Target, a DNA-binding transcriptional regulator of the LysR family from Alphaproteobacteria: MIALAIGPPLRVAVVATPGYLNDHPAPMEPADLTAHRCVAYGDAHGDLSPWSFERDGRAVTVTPGRGPVFNDGDLLVAAALEGFGILYILEDLVAAPIADGRLTRLLEPWCEPFAGYHLYYADRRGTAAFELFKETLRESRAV

Starting nanobody binder, numbered sequentially along the chain: QVQLQESGGGLVQAGGSLRLSCAASGNTFSSRGMGWYRQAPGKEREFVAAILQADGTSYADSVKGRFTISRDNAKNTVYLQMNSLKPEDTAVYYCASAGEEYWGQGTQVTVSS

The predicted pose of the binder on its target:
């Protein structure tokens, strides 16, 4: 396996609206997500990608559930903004709603930066972050 | 505050159809996504379908191709058209706003084999 870092490191964000969190106490660790409604990325076959977390060298994965599934980043962000649940997505796609307070960032210590090129080719295939990264690359190339 | 009331449930034979309605009162219906959930006896409540304010829809795998969610903002109503019903679709169906802030009381759907 070959991993090359190109461009700046990428980071995921875990987010939800303040309104959702008023009714559902914020997760303190990734395992708590199993009790939450999660807005999930699904591929064309409906297969869900696990959400990957790492803190202090300890890796944890969670399969999102209980909530809506979309295969489009804009719909994922829209669903999160409408309060359907917790979203795991590339940070850049939710930077603005985090900055203006429409979305609250969660589990931040578990969302370590990673090399974007490495995610693209090998160790992140099948994860939600990797699938959304691929969609971002396709949209950029199409322009 | 929003109040939600489901209707349209009943007894139907396998292969049949039902249309559920969820009427909302209050001033927040059109600013929120809406969803349908169901709970069979002895099971956890599960996601069935969602419709965003932005008109995106999502369906649980078990109902894709058979169920259709839609909304009529003029009537503050969301619908669930259920076709090709199966005995495993038997449950109480609940309408909810996104975030589960508001729930209806539920409507029973029973599918006989």
């Amino acid at each position: 396996m070959i991993a090359l870092a190109i461009g700046p490191p990428l980071r995921v964000a875990v987010v939800a609206t303040p309104g959702y969190l008023n009714d559902h106490p914020a997760p303190m660790e990734p395992a708590d997500l199993t009790a939450h409604r999660c807005v999930a990325y699904g591929d064309a076959h409906g297969d869900l990608s696990p959400w990957s977390f790492e803190r202090d060298g300890r890796a944890v994965t969670v399969t999102p559930g209980r909530g809506p599934v979309f295969n489009d980043g804009d719909l994922l962000v829209a669903a999160a903004l409408e309060g359907f649940g917790i979203l795991y997505i590339l940070e850049d796609l939710v930077a603005a709603p985090i900055a203006d307070g429409r979305l609250t960032r969660l589990l931040e210590p578990w969302c370590e930066p990673f090399a974007g090129y490495h995610l693209y080719y090998a160790d992140r295939r099948g994860t939600a972050a990797f699938e959304l990264f691929k969609e971002t690359l396709r949209e950029s190339r199409a322009v | 505050q929003v109040q939600l009331q489901e209707s349209g449930g009943g007894l139907v034979q396998a292969g049949g159809s039902l249309r559920l309605s969820c009427a909302a009162s209050g001033n927040t219906f059109s600013s929120r996504g809406m969803g349908w959930y169901r709970q069979a006896p002895g099971k956890e409540r599960e996601f069935v379908a969602a419709i965003l304010q932005a008109d995106g829809t999502s369906y649980a795998d078990s109902v894709k191709g058979r169920f259709t969610i839609s909304r009529d903002n003029a009537k503050n109503t969301v619908y669930l058209q259920m076709n090709s019903l199966k005995p495993e679709d038997t449950a109480v169906y609940y309408c909810a706003s996104a975030g589960e802030e508001y729930w209806g009381q539920g409507t029973q759907v029973t599918v006989s084999s």

All structures and binding outcomes here come from computation, and none has been measured.

## Mutant 1

Binder S30 has no stable target contact, while Q53 makes a backbone hydrogen bond to target E82. What follows from S to I at position 30 in CDR1, together with Q to S at position 53 in CDR2?

Result: The pair outperforms the start in silico and becomes the incumbent, the design on which later mutants are built. S53 keeps the backbone bond and adds another hydrogen bond to E82, while I30 finds no lasting partner. The added bond is a plausible cause, but neither replacement is tested alone.

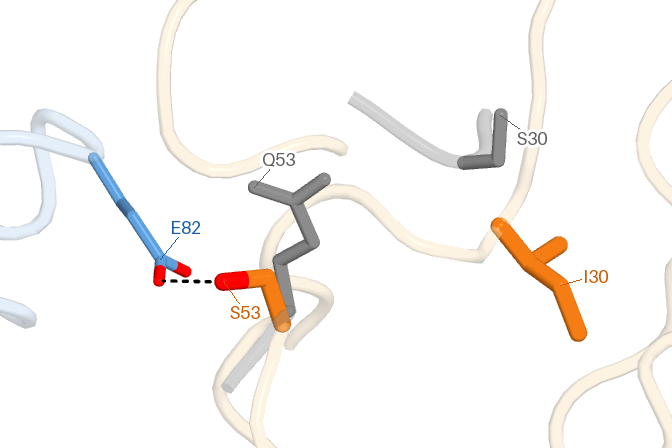
S to I at position 30 and Q to S at position 53, with old side chains gray, new ones orange and target E82 blue. Throughout, dashed lines are the polar contacts of just the one model drawn; the text goes by what most predictions agree on, which may be fewer bonds.

## Mutant 2

In the incumbent, CDR3 residue G99 grazes target Y20, E82 and G83. What does G to N at position 99 do?

Result: Predicted binding is about the same, and the incumbent stays. N99 only brushes target G19, D23, E82 and G83, so its amide apparently finds no useful partner.

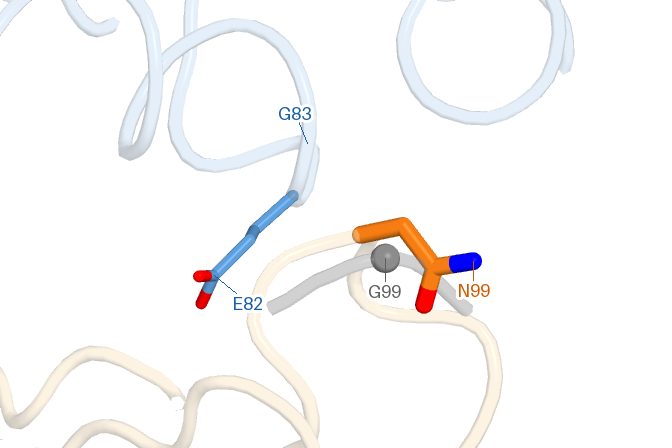
G to N at position 99, with target E82 and G83.

## Mutant 3

Binder A54, in CDR2, makes no consistent contact with the target. How does A to S at position 54 fare?

Result: The two designs are roughly level by the score, so A54 remains. The serine skims target L75 and E82, probably too lightly to matter.

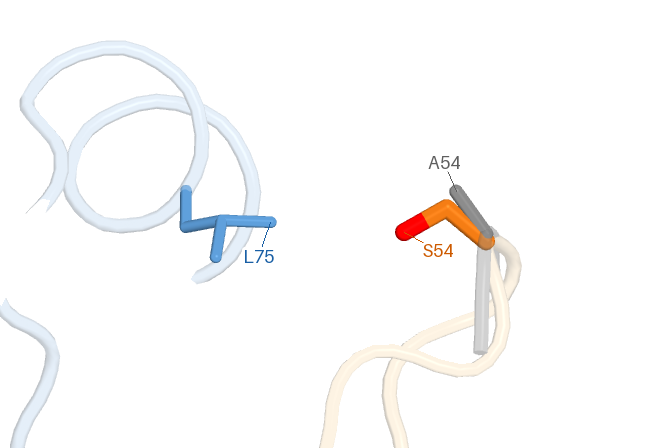
A to S at position 54, with target L75.

## Mutant 4

Binder S58, in CDR2, rests against target P68 and F70 and hydrogen bonds to the backbone of V69. What happens with S to W at position 58?

Result: This replacement is predicted to diminish binding greatly and is dropped. No reliable bound arrangement emerges. The bulky indole probably cannot fit where serine approaches the target backbone.

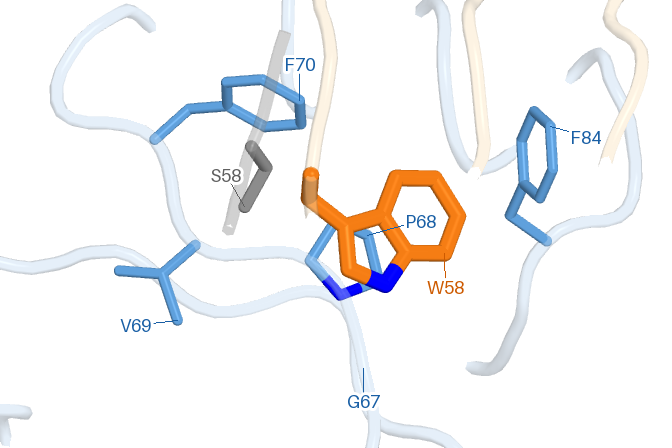
S to W at position 58, with target G67, P68, V69, F70 and F84.

## Mutant 5

In CDR2, A50 lies against target F84, while S58 contacts the target stretch from P68 to F70. What comes of combining A to Q at position 50 with S to D at position 58?

Result: The mutant is far inferior by the score and is discarded. Its placement on the target is uncertain. Glutamine may crowd F84, or aspartate may bury a charge beside the target backbone, but their effects cannot be separated.

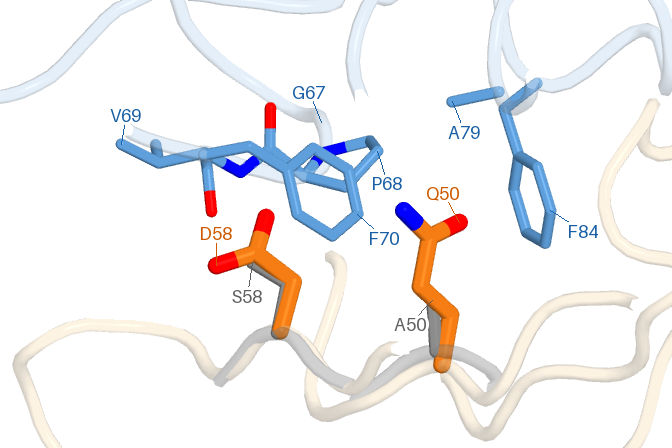
A to Q at position 50 and S to D at position 58, overlaid on the incumbent's pose, with target G67 to F70, A79 and F84.

## Mutant 6

CDR2 residue L52 nestles among target F70, A79, E82 and F84. How does L to I at position 52 compare?

Result: It underperforms in silico, so leucine stays. I52 still meets F70, A79 and F84 but trades E82 for target L75. Both side chains are hydrophobic and equal in size, which suggests that branching nearer the backbone suits this patch less well.

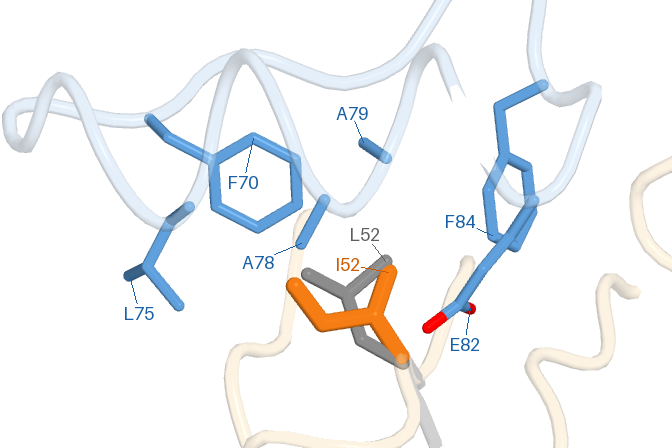
L to I at position 52, with target F70, L75, A78, A79, E82 and F84.

## Mutant 7

Binder T57, in CDR2, makes glancing contact with target F70. What is the effect of T to S at position 57?

Result: The prediction hardly moves, and T57 is retained. Serine touches F70 just as lightly, so threonine's methyl group seems to contribute little.

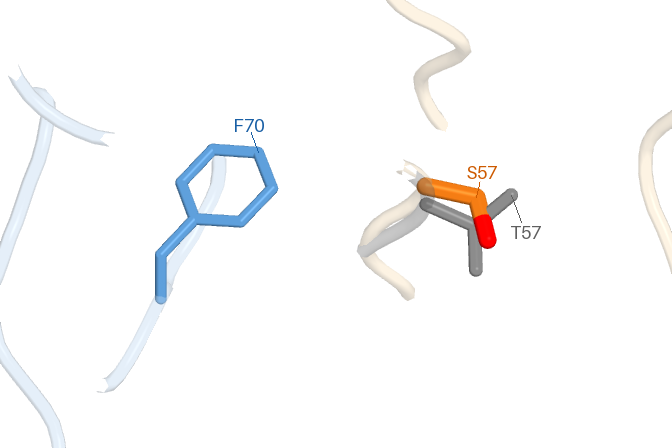
T to S at position 57, with target F70.

## Mutant 8

CDR2 residue G56 lies just within reach of target F70 and L75. What does G to A at position 56 bring?

Result: The replacement is predicted to boost binding, and this mutant becomes the incumbent. A56 settles against L75, although binder L52 loses its packing with target E82. The added methyl likely fills a small hydrophobic gap.

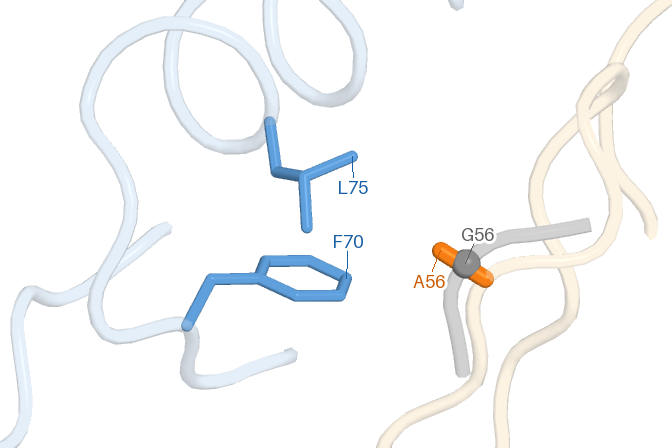
G to A at position 56, with target F70 and L75.

## Mutant 9

In this incumbent, the backbone of CDR3 residue G99 hydrogen bonds to that of target G83. How does G to S at position 99 fare?

Result: It roughly ties in silico and is not adopted. The bond gives way to faint contacts with target G19, D23, E82 and G83, suggesting that it is dispensable.

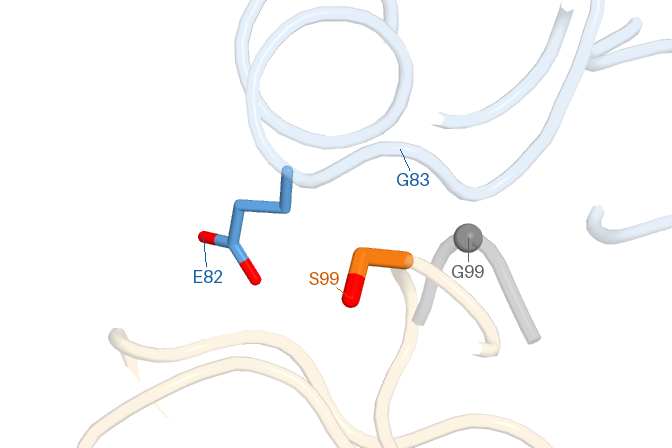
G to S at position 99, with target E82 and G83.

## Mutant 10

Binder G33, in CDR1, makes a backbone hydrogen bond to target E82, and binder T57 brushes target F70. What follows from G to S at position 33 plus T to K at position 57?

Result: The pair underperforms heavily in silico, and neither replacement is kept. S33 hydrogen bonds to E82 and presses against E82 and target F84, while K57 only grazes F70. Crowding at position 33 could outweigh those contacts, but a cost from the lysine cannot be excluded.

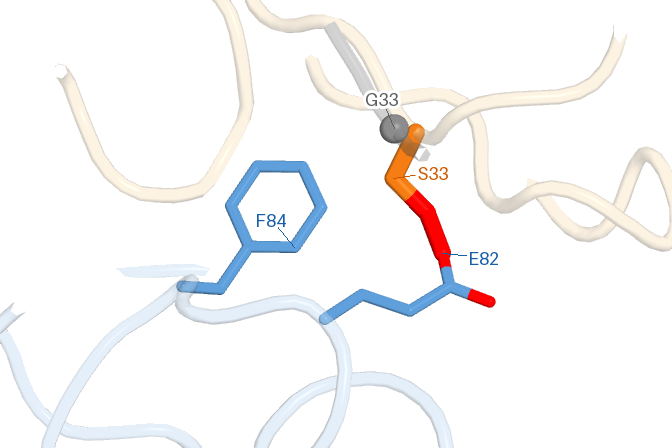
G to S at position 33, with target E82 and F84.

## Mutant 11

Binder G33 reaches target E82 through its backbone. What does G to V at position 33 do on its own?

Result: Predicted binding is sharply diminished, so glycine stays. The mutant cannot be placed on the target with confidence. A likely explanation is that this close approach to E82 leaves no room for a branched side chain.

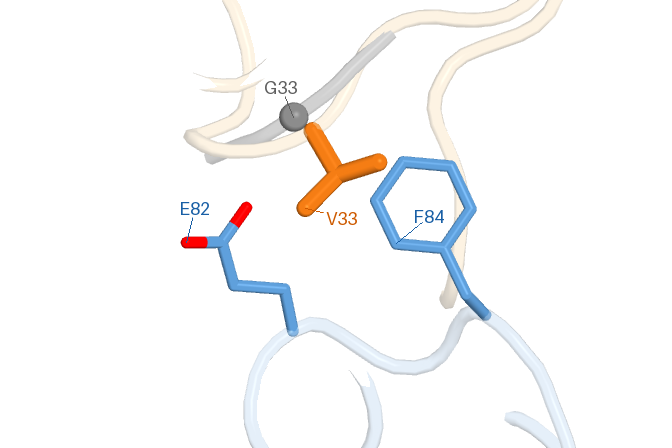
G to V at position 33, overlaid on the incumbent's pose, with target E82 and F84.

## Mutant 12

CDR3 residue E100 lies against target H24 and R37, hydrogen bonding to the first and forming a salt bridge with the second. What happens with E to H at position 100?

Result: By the score, little changes, and the incumbent stands. H100 rests against target Y20, H24 and R37. Packing by its ring may offset the lost polar bonds.

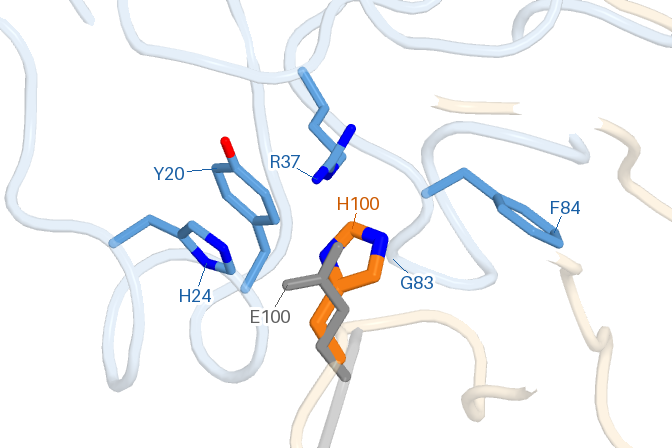
E to H at position 100, with target Y20, H24, R37, G83 and F84.

## Mutant 13

Binder S58 still sits against target P68 and F70 and bonds to the V69 backbone. How does S to N at position 58 compare?

Result: The mutant is far inferior by the score and is set aside. N58 keeps the hydrogen bond but packs with V69 and F70, leaving P68. Binder F47 loses its packing with target R66, while binder L52 regains target E82. The larger side chain may shift the binder, so preserving the bond appears insufficient.

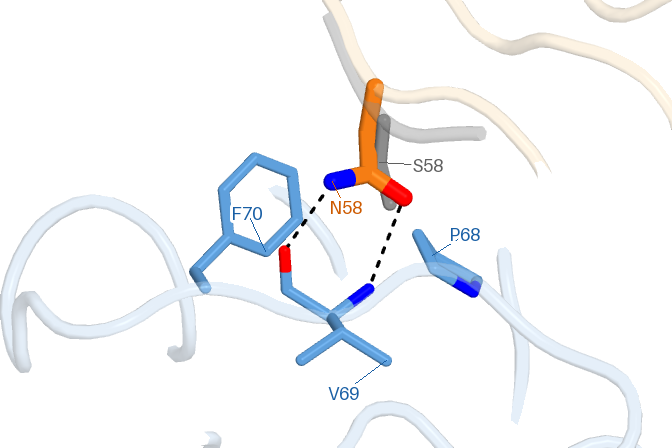
S to N at position 58, with target P68, V69 and F70.

## Mutant 14

CDR3 residue A98 leans on target E82 and F84. What is the effect of A to P at position 98?

Result: Superior by the score, this mutant becomes the incumbent. P98 packs against F84 alone. Binder E100 loses its salt bridge to target R37, while binder E101 gains a hydrogen bond to target H24 and contacts target D23, despite their like charges. Proline restricts the backbone and may hold CDR3 in a favorable shape, since these mixed contact changes do not clearly explain the gain.

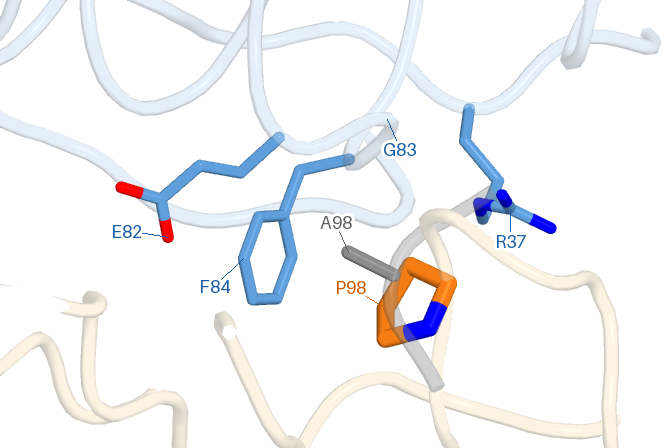
A to P at position 98, with target R37, E82, G83 and F84.

## Mutant 15

Binder S58 retains its contacts with target P68, F70 and the V69 backbone. What comes of S to R at position 58?

Result: Arginine is predicted to diminish binding severely, and serine stays. No dependable model of the complex emerges. The long, charged side chain probably overfills this site.

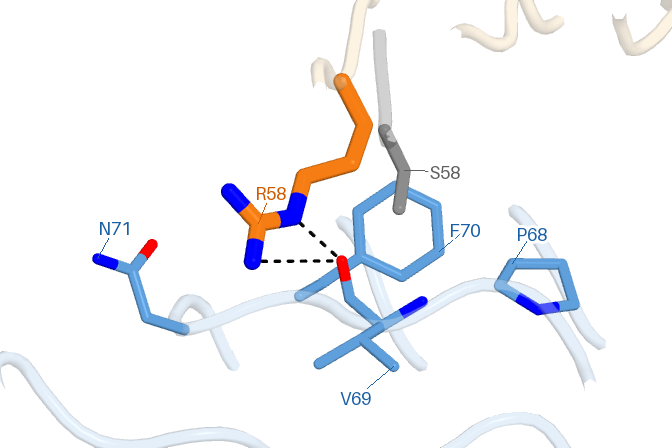
S to R at position 58, with target P68, V69, F70 and N71.

## What this target wants

The best design overall carries S to I at position 30, Q to S at position 53, G to A at position 56 and A to P at position 98. It far outperforms the start in silico, and its interface is predicted with confidence.

Final sequence: QVQLQESGGGLVQAGGSLRLSCAASGNTFISRGMGWYRQAPGKEREFVAAILSADATSYADSVKGRFTISRDNAKNTVYLQMNSLKPEDTAVYYCASPGEEYWGQGTQVTVSS

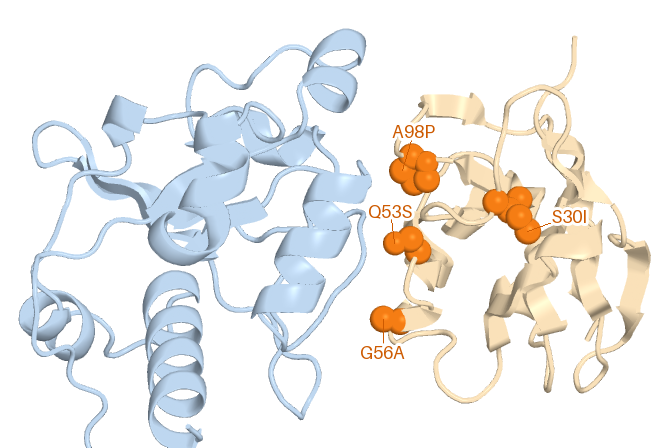
The final complex, with the target pale blue, the binder pale orange and side chains that differ from the start as orange spheres.

The predictions favor compact hydrophobic side chains over target F70, L75, A79 and F84. Binder A50, L52, A56 and P98 cover this patch, with leucine preferred to isoleucine at position 52. Beside it, target E82 takes hydrogen bonds from binder S53, a small polar residue, and from the backbones of binder G33 and G99.

In the modelled framework, aromatic Y37 meets target R37, F47 covers target R66 to P68, and acidic E44 pairs with target R66, though none of these positions is varied. In the final model, binder E101 also bonds to target H24 and forms a salt bridge with target R37. The single replacements tried at binder positions 54, 57, 99 and 100 make little predicted difference.

Above all, the predictions favor keeping glycine at binder position 33 and serine at position 58. Avoid added bulk at either: every mutant that enlarges one is computed to fare far worse, even when a hydrogen bond survives.